The target was bacterial DNA-3-methyladenine glycosylase II.

Target sequence: MTEQNFPLYEEAVSVLKRRDKKLAWLIERVGPLSHTDLKDDFRFFIEQVIGQMLSIQAADVMTGRLSDLCRGEMTAGAICSLSVYELKKTGISLRKAECIREIAFMVETGSLDFGKLKELSDAEIIKSLTAIKGIGNWTAKMYLYKINRPDVLPYEDATFLAAYKWLYRTRNVKPEAVKRRCRKWSPYSSVAAMYLYAAFDRKLIATESPKLKDL

Starting nanobody, numbered sequentially along the chain: EVQLVESGGGVVQPGGSLRLSCAASGFTVRDNAMYWYRQAAGIERELIASISSDGSTKYVDSVKGRFTISRDNSENTMYLQMNSLRAEDTGLYYCAAWVRPPGSRFGLKSLYWGQGTLVTVSS

A model of the two together, with the target as the first chain:
Amino acid sequence: MTEQNFPLYEEAVSVLKRRDKKLAWLIERVGPLSHTDLKDDFRFFIEQVIGQMLSIQAADVMTGRLSDLCRGEMTAGAICSLSVYELKKTGISLRKAECIREIAFMVETGSLDFGKLKELSDAEIIKSLTAIKGIGNWTAKMYLYKINRPDVLPYEDATFLAAYKWLYRTRNVKPEAVKRRCRKWSPYSSVAAMYLYAAFDRKLIATESPKLKDL
Amino acid sequence: EVQLVESGGGVVQPGGSLRLSCAASGFTVRDNAMYWYRQAAGIERELIASISSDGSTKYVDSVKGRFTISRDNSENTMYLQMNSLRAEDTGLYYCAAWVRPPGSRFGLKSLYWGQGTLVTVSS
Repeated sequence: MTEQNFPLYEEAVSVLKRRDKKLAWLIERVGPLSHTDLKDDFRFFIEQVIGQMLSIQAADVMTGRLSDLCRGEMTAGAICSLSVYELKKTGISLRKAECIREIAFMVETGSLDFGKLKELSDAEIIKSLTAIKGIGNWTAKMYLYKINRPDVLPYEDATFLAAYKWLYRTRNVKPEAVKRRCRKWSPYSSVAAMYLYAAFDRKLIATESPKLKDL
Repeated sequence: EVQLVESGGGVVQPGGSLRLSCAASGFTVRDNAMYWYRQAAGIERELIASISSDGSTKYVDSVKGRFTISRDNSENTMYLQMNSLRAEDTGLYYCAAWVRPPGSRFGLKSLYWGQGTLVTVSS
């Protein structure tokens, strides 16, 4: 009755612990991680667009209102039958409402097919998704995590970088520096990143991380 | 902050009964899979019972028919009713949960543990 669903999780942890002593300490401190498989790709993107620049609480309120407008079935067809003004009444901005309708239309017409999308490489998925106005590189990477892509590095994300700075005791978070330090995580960057997110979520970054010499 | 606190352990004679409680905070027991583990001295912690978010339950063979896992969503508490206790049931009992912490961006679940409650079955 385990909810562990990261592919090659045991191998990834073993490799990461060998290659990165600070990450090894964090992995032991946090323990096992899991997430539920993505069941509804469309709903994921709608929720991500709604939540841009919002607290989780505010995003949940707006998502709930939208679900109610869809009579509990937040499908592409249901969204397509709503006007932009009906979407805005949930508190969703005009730009988000236009993005949400565009995604719904692409799903309904078949120009966005999540099954076919998953057959592409990570780079091709990111390129395809970011061609949609309102979907950025970070949102595309979040989708990759939810579909269990193993080697995704979220070097743009503020939460990741807060944990990164804490763990490695560094102020240098330029993309090239982060990519260079984290190259040793490949091909298991996604599991490594999840441990840094867990460190943030558990408020471990409010404590002092160990110095390398003490490991 | 996610916390699990076990209680209800104690000393009981063989054939007796105990009810263990696992009070949860920082998440809702209704929405999360939860588990009871036990650890006898000198051996590794073993899973003995689980309850999924939909309420379905599973048990290892050694406790089937004697132990019942349940929850009270209004008290945010999981229980383990232990009947017909045997000497081999002696050990430290832990509750555990796969929980998405409030505010988590990825919906990551971590495995959280209580501190354990001691059950001793002796004559």

All structures and effects on binding described here were computed predictions, not measurements.

Trial 1 made the mutation S104R in the binder's CDR3 loop, and this variant was predicted to engage the target less tightly than the starting design. A small polar side chain became a long, positive one, but neither design could be placed reliably on the target, so contacts could not explain the loss. S104 stayed.

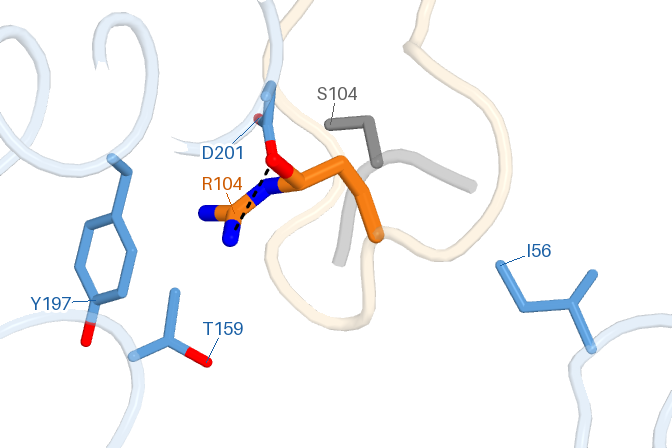
S104R near target I56, T159, Y197 and D201, with the old side chain in gray, the new one in orange and target residues in blue. The close-ups each come from a single predicted structure, whose polar contacts are dashed; the text goes by what most predictions agree on, which may be fewer bonds.

In trial 2, F106L, also in CDR3, appeared to boost predicted binding. The binder now settled into a defined position, with L106 against the target's helical residues M142, Y145, M194 and Y197. Both side chains are hydrophobic, so the smaller leucine probably fitted this greasy patch better than a rigid ring. The variant became the current lead.

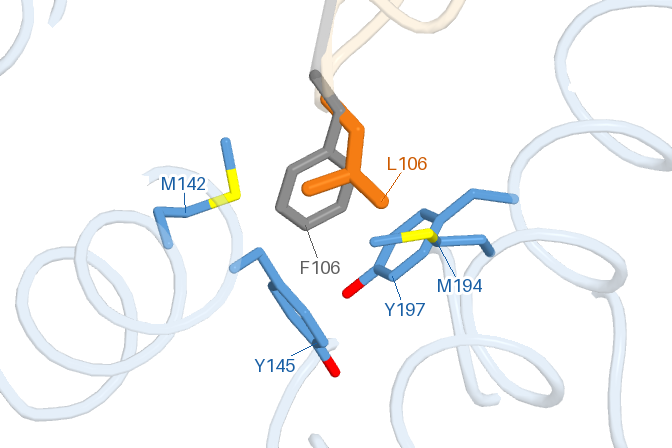
F106L beside target M142, Y145, M194 and Y197.

Trial 3 tested L111D, which lost heavily to the current lead on modelled affinity. The binder's L111 had rested on target P32 while its backbone hydrogen-bonded to target R202. With aspartate, no dependable binding arrangement remained, perhaps because a charge was a poor partner for the nonpolar proline ring. Leucine was kept.

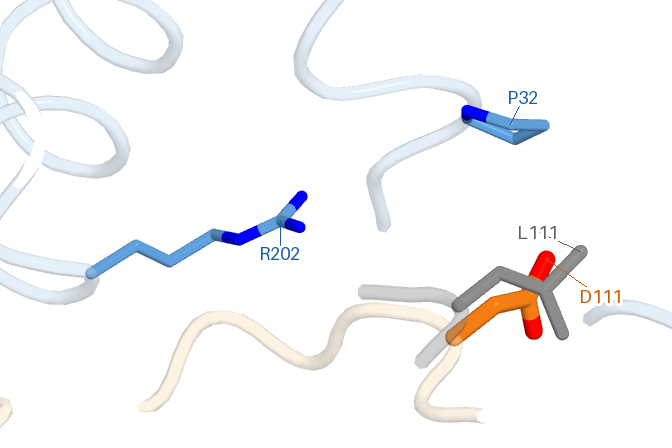
L111D beside target P32 and R202.

Trial 4 combined S110Y/Y112F in CDR3, and the pair appeared beneficial to computed binding. S110 had offered a hydrogen bond to target R202. The larger Y110 spread across target V30, L33, A198, D201 and R202 and hydrogen-bonded to D201, while F112 leaned on R202 as the tyrosine had. The binder's P101 eased off D201, and L111 lost its backbone bond to R202. The contacts suggested Y110 as the main contributor, but this trial could not separate the mutations. Both joined the current lead.

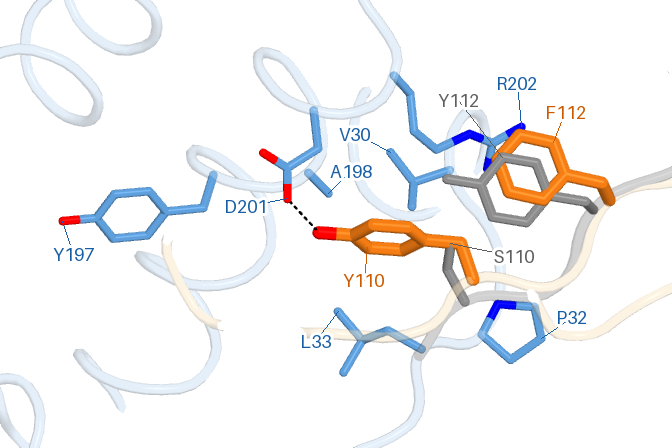
S110Y/Y112F among target V30, P32, L33, Y197, A198, D201 and R202.

In trial 5, the L106E/Y110D form of the binder was predicted to grip the target far less tightly. L106 had occupied its hydrophobic patch, with a backbone hydrogen bond to target K146, and Y110 had bonded to target D201. The variant had no trustworthy placement. Burying one carboxylate and putting another beside D201 could each have been costly, and neither mutation was kept.

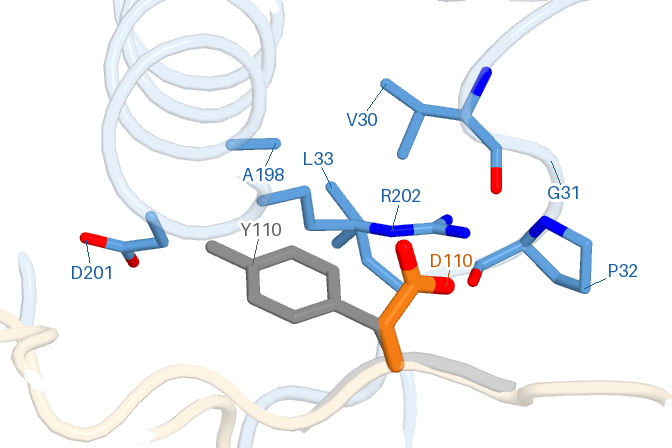
Y110D laid onto the earlier design's pose, with target V30, G31, P32, L33, A198, D201 and R202.

Trial 6 introduced P101Y, and its expected affinity came out about even with the current lead's. The CDR3 proline had only grazed target D201, whereas tyrosine lay against D201 and R202 and hydrogen-bonded to the latter. The binder's G107 gained a backbone bond with target T36, and L108 moved from target H35 to Y197 and A198. The added contacts brought no clear advantage, so proline stayed.

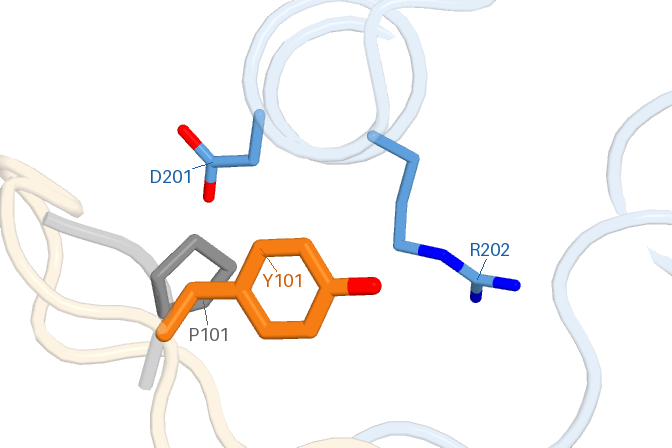
P101Y beside target D201 and R202.

In trial 7, the binder bearing S104M was modelled as engaging the target less tightly than the current lead. Serine's hydrogen bond to target D201 gave way to simple packing. Neighboring binder residues shifted too: R105 gained a hydrogen bond to target T159 but left Y197, and L106 left target Y145. Since arginine had also fared worse here, a long side chain may have been hard to accommodate. The mutation was dropped.

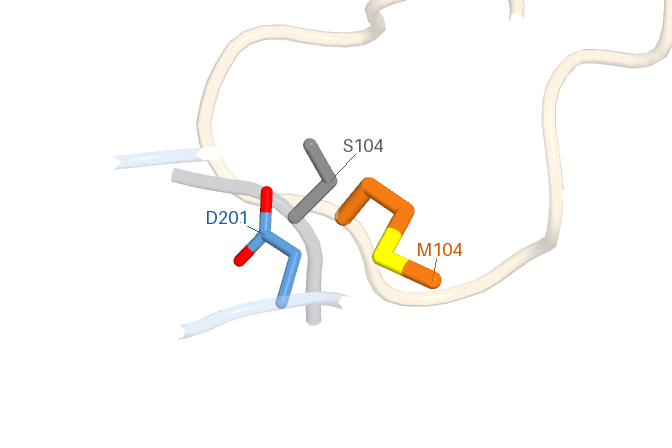
S104M beside target D201.

Trial 8 paired G103Y/Y110N, which appeared to compromise predicted binding. Tyrosine at binder position 103 merely brushed target I56 and D201, as glycine had. N110 still touched target L33 and R202 but lost V30, A198 and D201, including the hydrogen bond. The binder's L111 gained a backbone bond with target P32. Losing the ring at 110 was a plausible cause, though G103Y could have contributed, and the current lead stood.

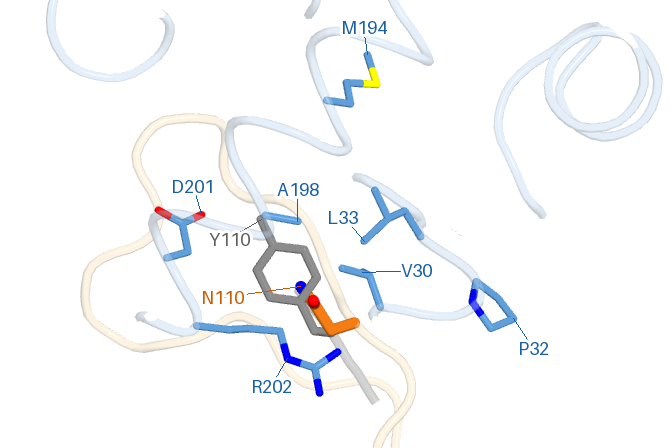
Y110N among target V30, P32, L33, M194, A198, D201 and R202.

Trial 9 tested L106D, which lost to the current lead by a wide margin on computed affinity. Leucine had nestled among target M142, Y145, M194 and Y197, and with aspartate the binder found no convincing position. A short, charged side chain would have to shed water to enter that patch and would get little in return, which likely explained the drop. L106 remained.

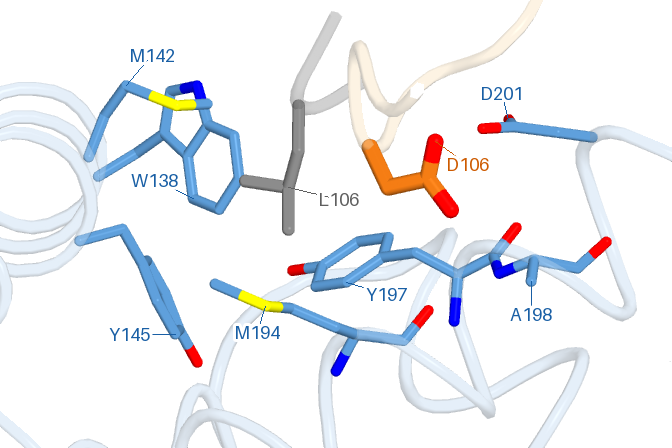
L106D laid onto the earlier design's pose, with target W138, M142, Y145, M194, Y197, A198 and D201.

In trial 10, G107W appeared beneficial to modelled binding. This CDR3 glycine had made no consistent contact, while tryptophan reached target H35, M142, Y145 and K146. The binder's L106 gave up Y145 and its backbone bond to K146, and S104 went from hydrogen-bonding with target D201 to resting against it. The broad indole ring presumably buried enough surface to outweigh those losses. G107W was carried into the current lead.

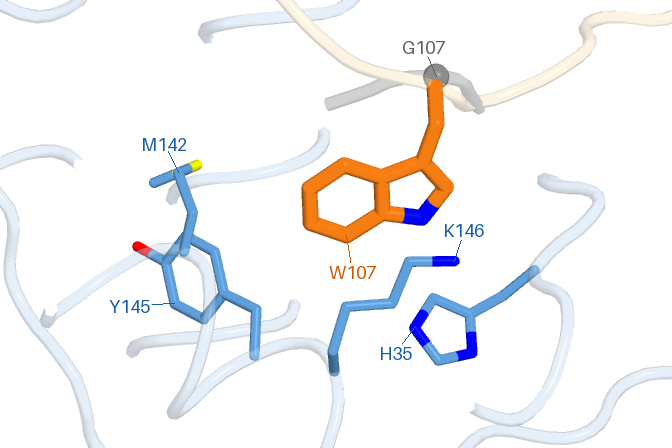
G107W beside target H35, M142, Y145 and K146.

Trial 11 made Y110N on its own, and this form was expected to hold the target much less tightly. Tyrosine had covered target L33, A198, D201 and R202 and bonded to D201, but asparagine kept only L33. The binder's R105 also lost target Y197 and its backbone bond to D201. Although W107 picked up target F44 and Q48, asparagine seemed too short to do the tyrosine's job, and it was not kept.

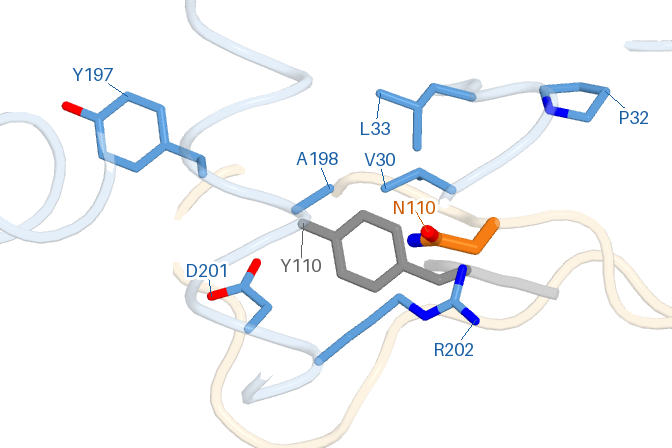
Y110N among target V30, P32, L33, Y197, A198, D201 and R202.

Trial 12 tried Y110W, whose predicted affinity came out far behind the current lead's. Tryptophan made extensive contact with target V30, P32, L33, M194, Y195 and A198, but left D201 and R202. The binder's R105 again lost its backbone bond to D201, along with its packing on target T159 and Y197. An aromatic ring was apparently not enough: tyrosine's shape and hydroxyl group probably both mattered. Y110 stayed.

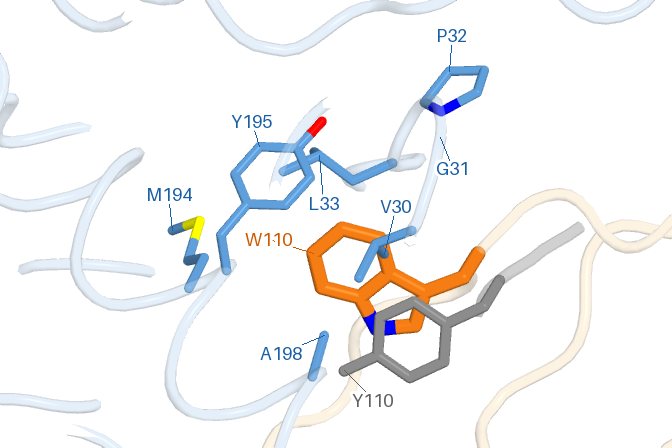
Y110W among target V30, G31, P32, L33, M194, Y195 and A198.

In trial 13, the binder bearing W98M/K109L in CDR3 was computed to engage the target less tightly than the current lead. W98 had lain across the target's loop residues T2, P32, L33 and S34, and methionine retained only L33 and S34. L109 preserved lysine's backbone bond with S34 and added packing on target S34, H35 and T36. Elsewhere, the binder's R105 lost target W138 and its salt bridge with D157. Neither mutation could be blamed alone, and both were dropped.

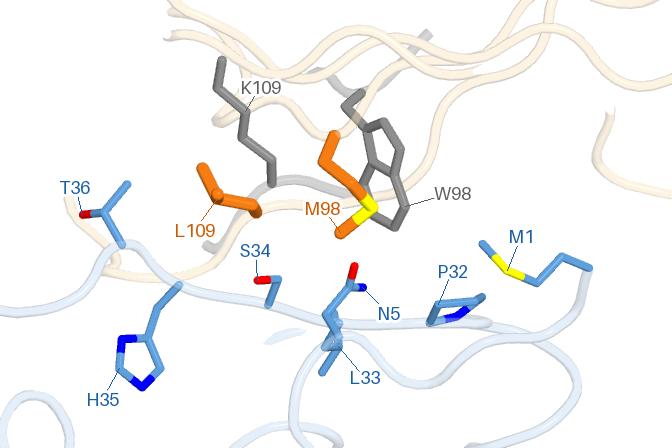
W98M/K109L with target M1, N5, P32, L33, S34, H35 and T36.

In trial 14, G103L appeared to compromise predicted binding severely. Glycine had scarcely touched target F200, whereas leucine pressed on target I56. Further along CDR3, W107 traded target H35 and Y145 for F44, and L106 regained Y145. Glycine may have allowed a loop shape that bulkier residues disturbed, so it was retained.

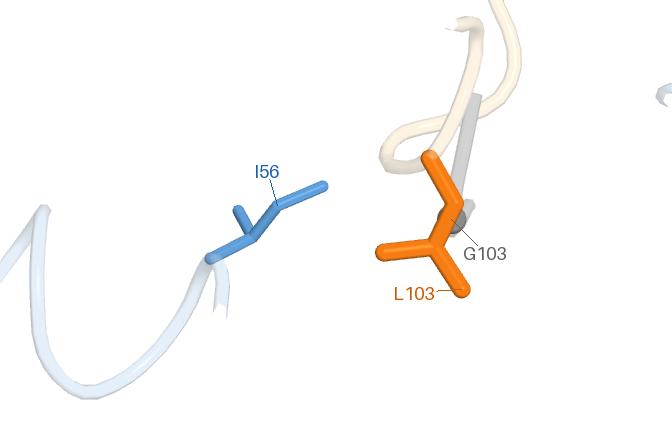
G103L beside target I56, with the old binder laid onto the new pose.

Trial 15 tested R105M, which lost to the current lead on modelled affinity. Arginine had stretched along target W138, T159 and Y197 and formed a salt bridge with D157. Methionine kept T159, Y197 and the backbone bond to target D201, and added packing on D201, but lost W138 and the salt bridge. The binder's W107 also slipped off target H35 and Y145. The missing positive charge was a likely cause, and R105 stayed.

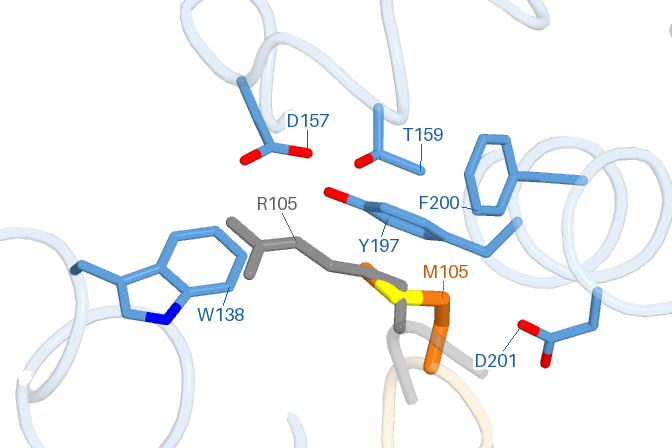
R105M among target W138, D157, T159, Y197, F200 and D201.

The best design overall came from trial 10 and carried F106L/G107W/S110Y/Y112F. It was predicted to bind far better than the start, with moderate confidence in its modelled interface.

Final sequence: EVQLVESGGGVVQPGGSLRLSCAASGFTVRDNAMYWYRQAAGIERELIASISSDGSTKYVDSVKGRFTISRDNSENTMYLQMNSLRAEDTGLYYCAAWVRPPGSRLWLKYLFWGQGTLVTVSS

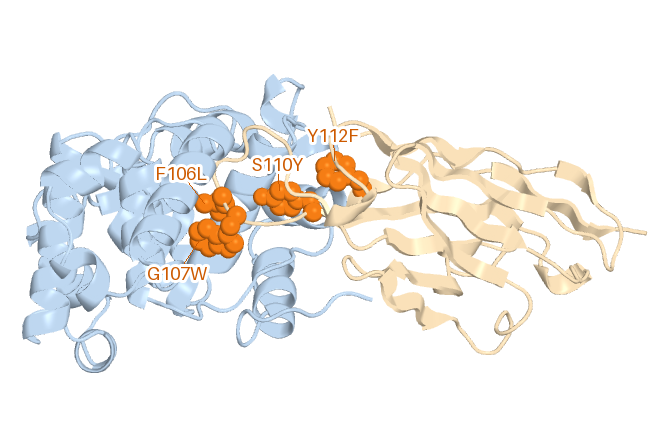
The final complex, with the target in pale blue, the binder in pale orange and the side chains that differ from the start as orange spheres.

For this target, the predictions favored an interface carried by CDR3, with hydrophobic side chains of the appropriate shape at its center. Leucine at binder position 106 suited the patch formed by target W138, M142, M194 and Y197, and tryptophan at 107 extended the contact to H35, Y145 and K146. Tyrosine at 110 combined packing with a hydrogen bond to target D201, while arginine at 105 paired with target D157. Around these, the binder's W98 and the backbone of K109 held the target loop near S34, with supporting contacts from binder R100, P101, L108 and F112.

The predictions also favored keeping glycine at 103, a small serine at 104 and leucine at 111. They argued against acidic residues at 106 or 111, phenylalanine at 106, long side chains at 104, removing the charge at 105, and either asparagine or tryptophan at 110. Extra contacts alone were a poor guide, so a mutation was best judged by what the whole loop gained and lost.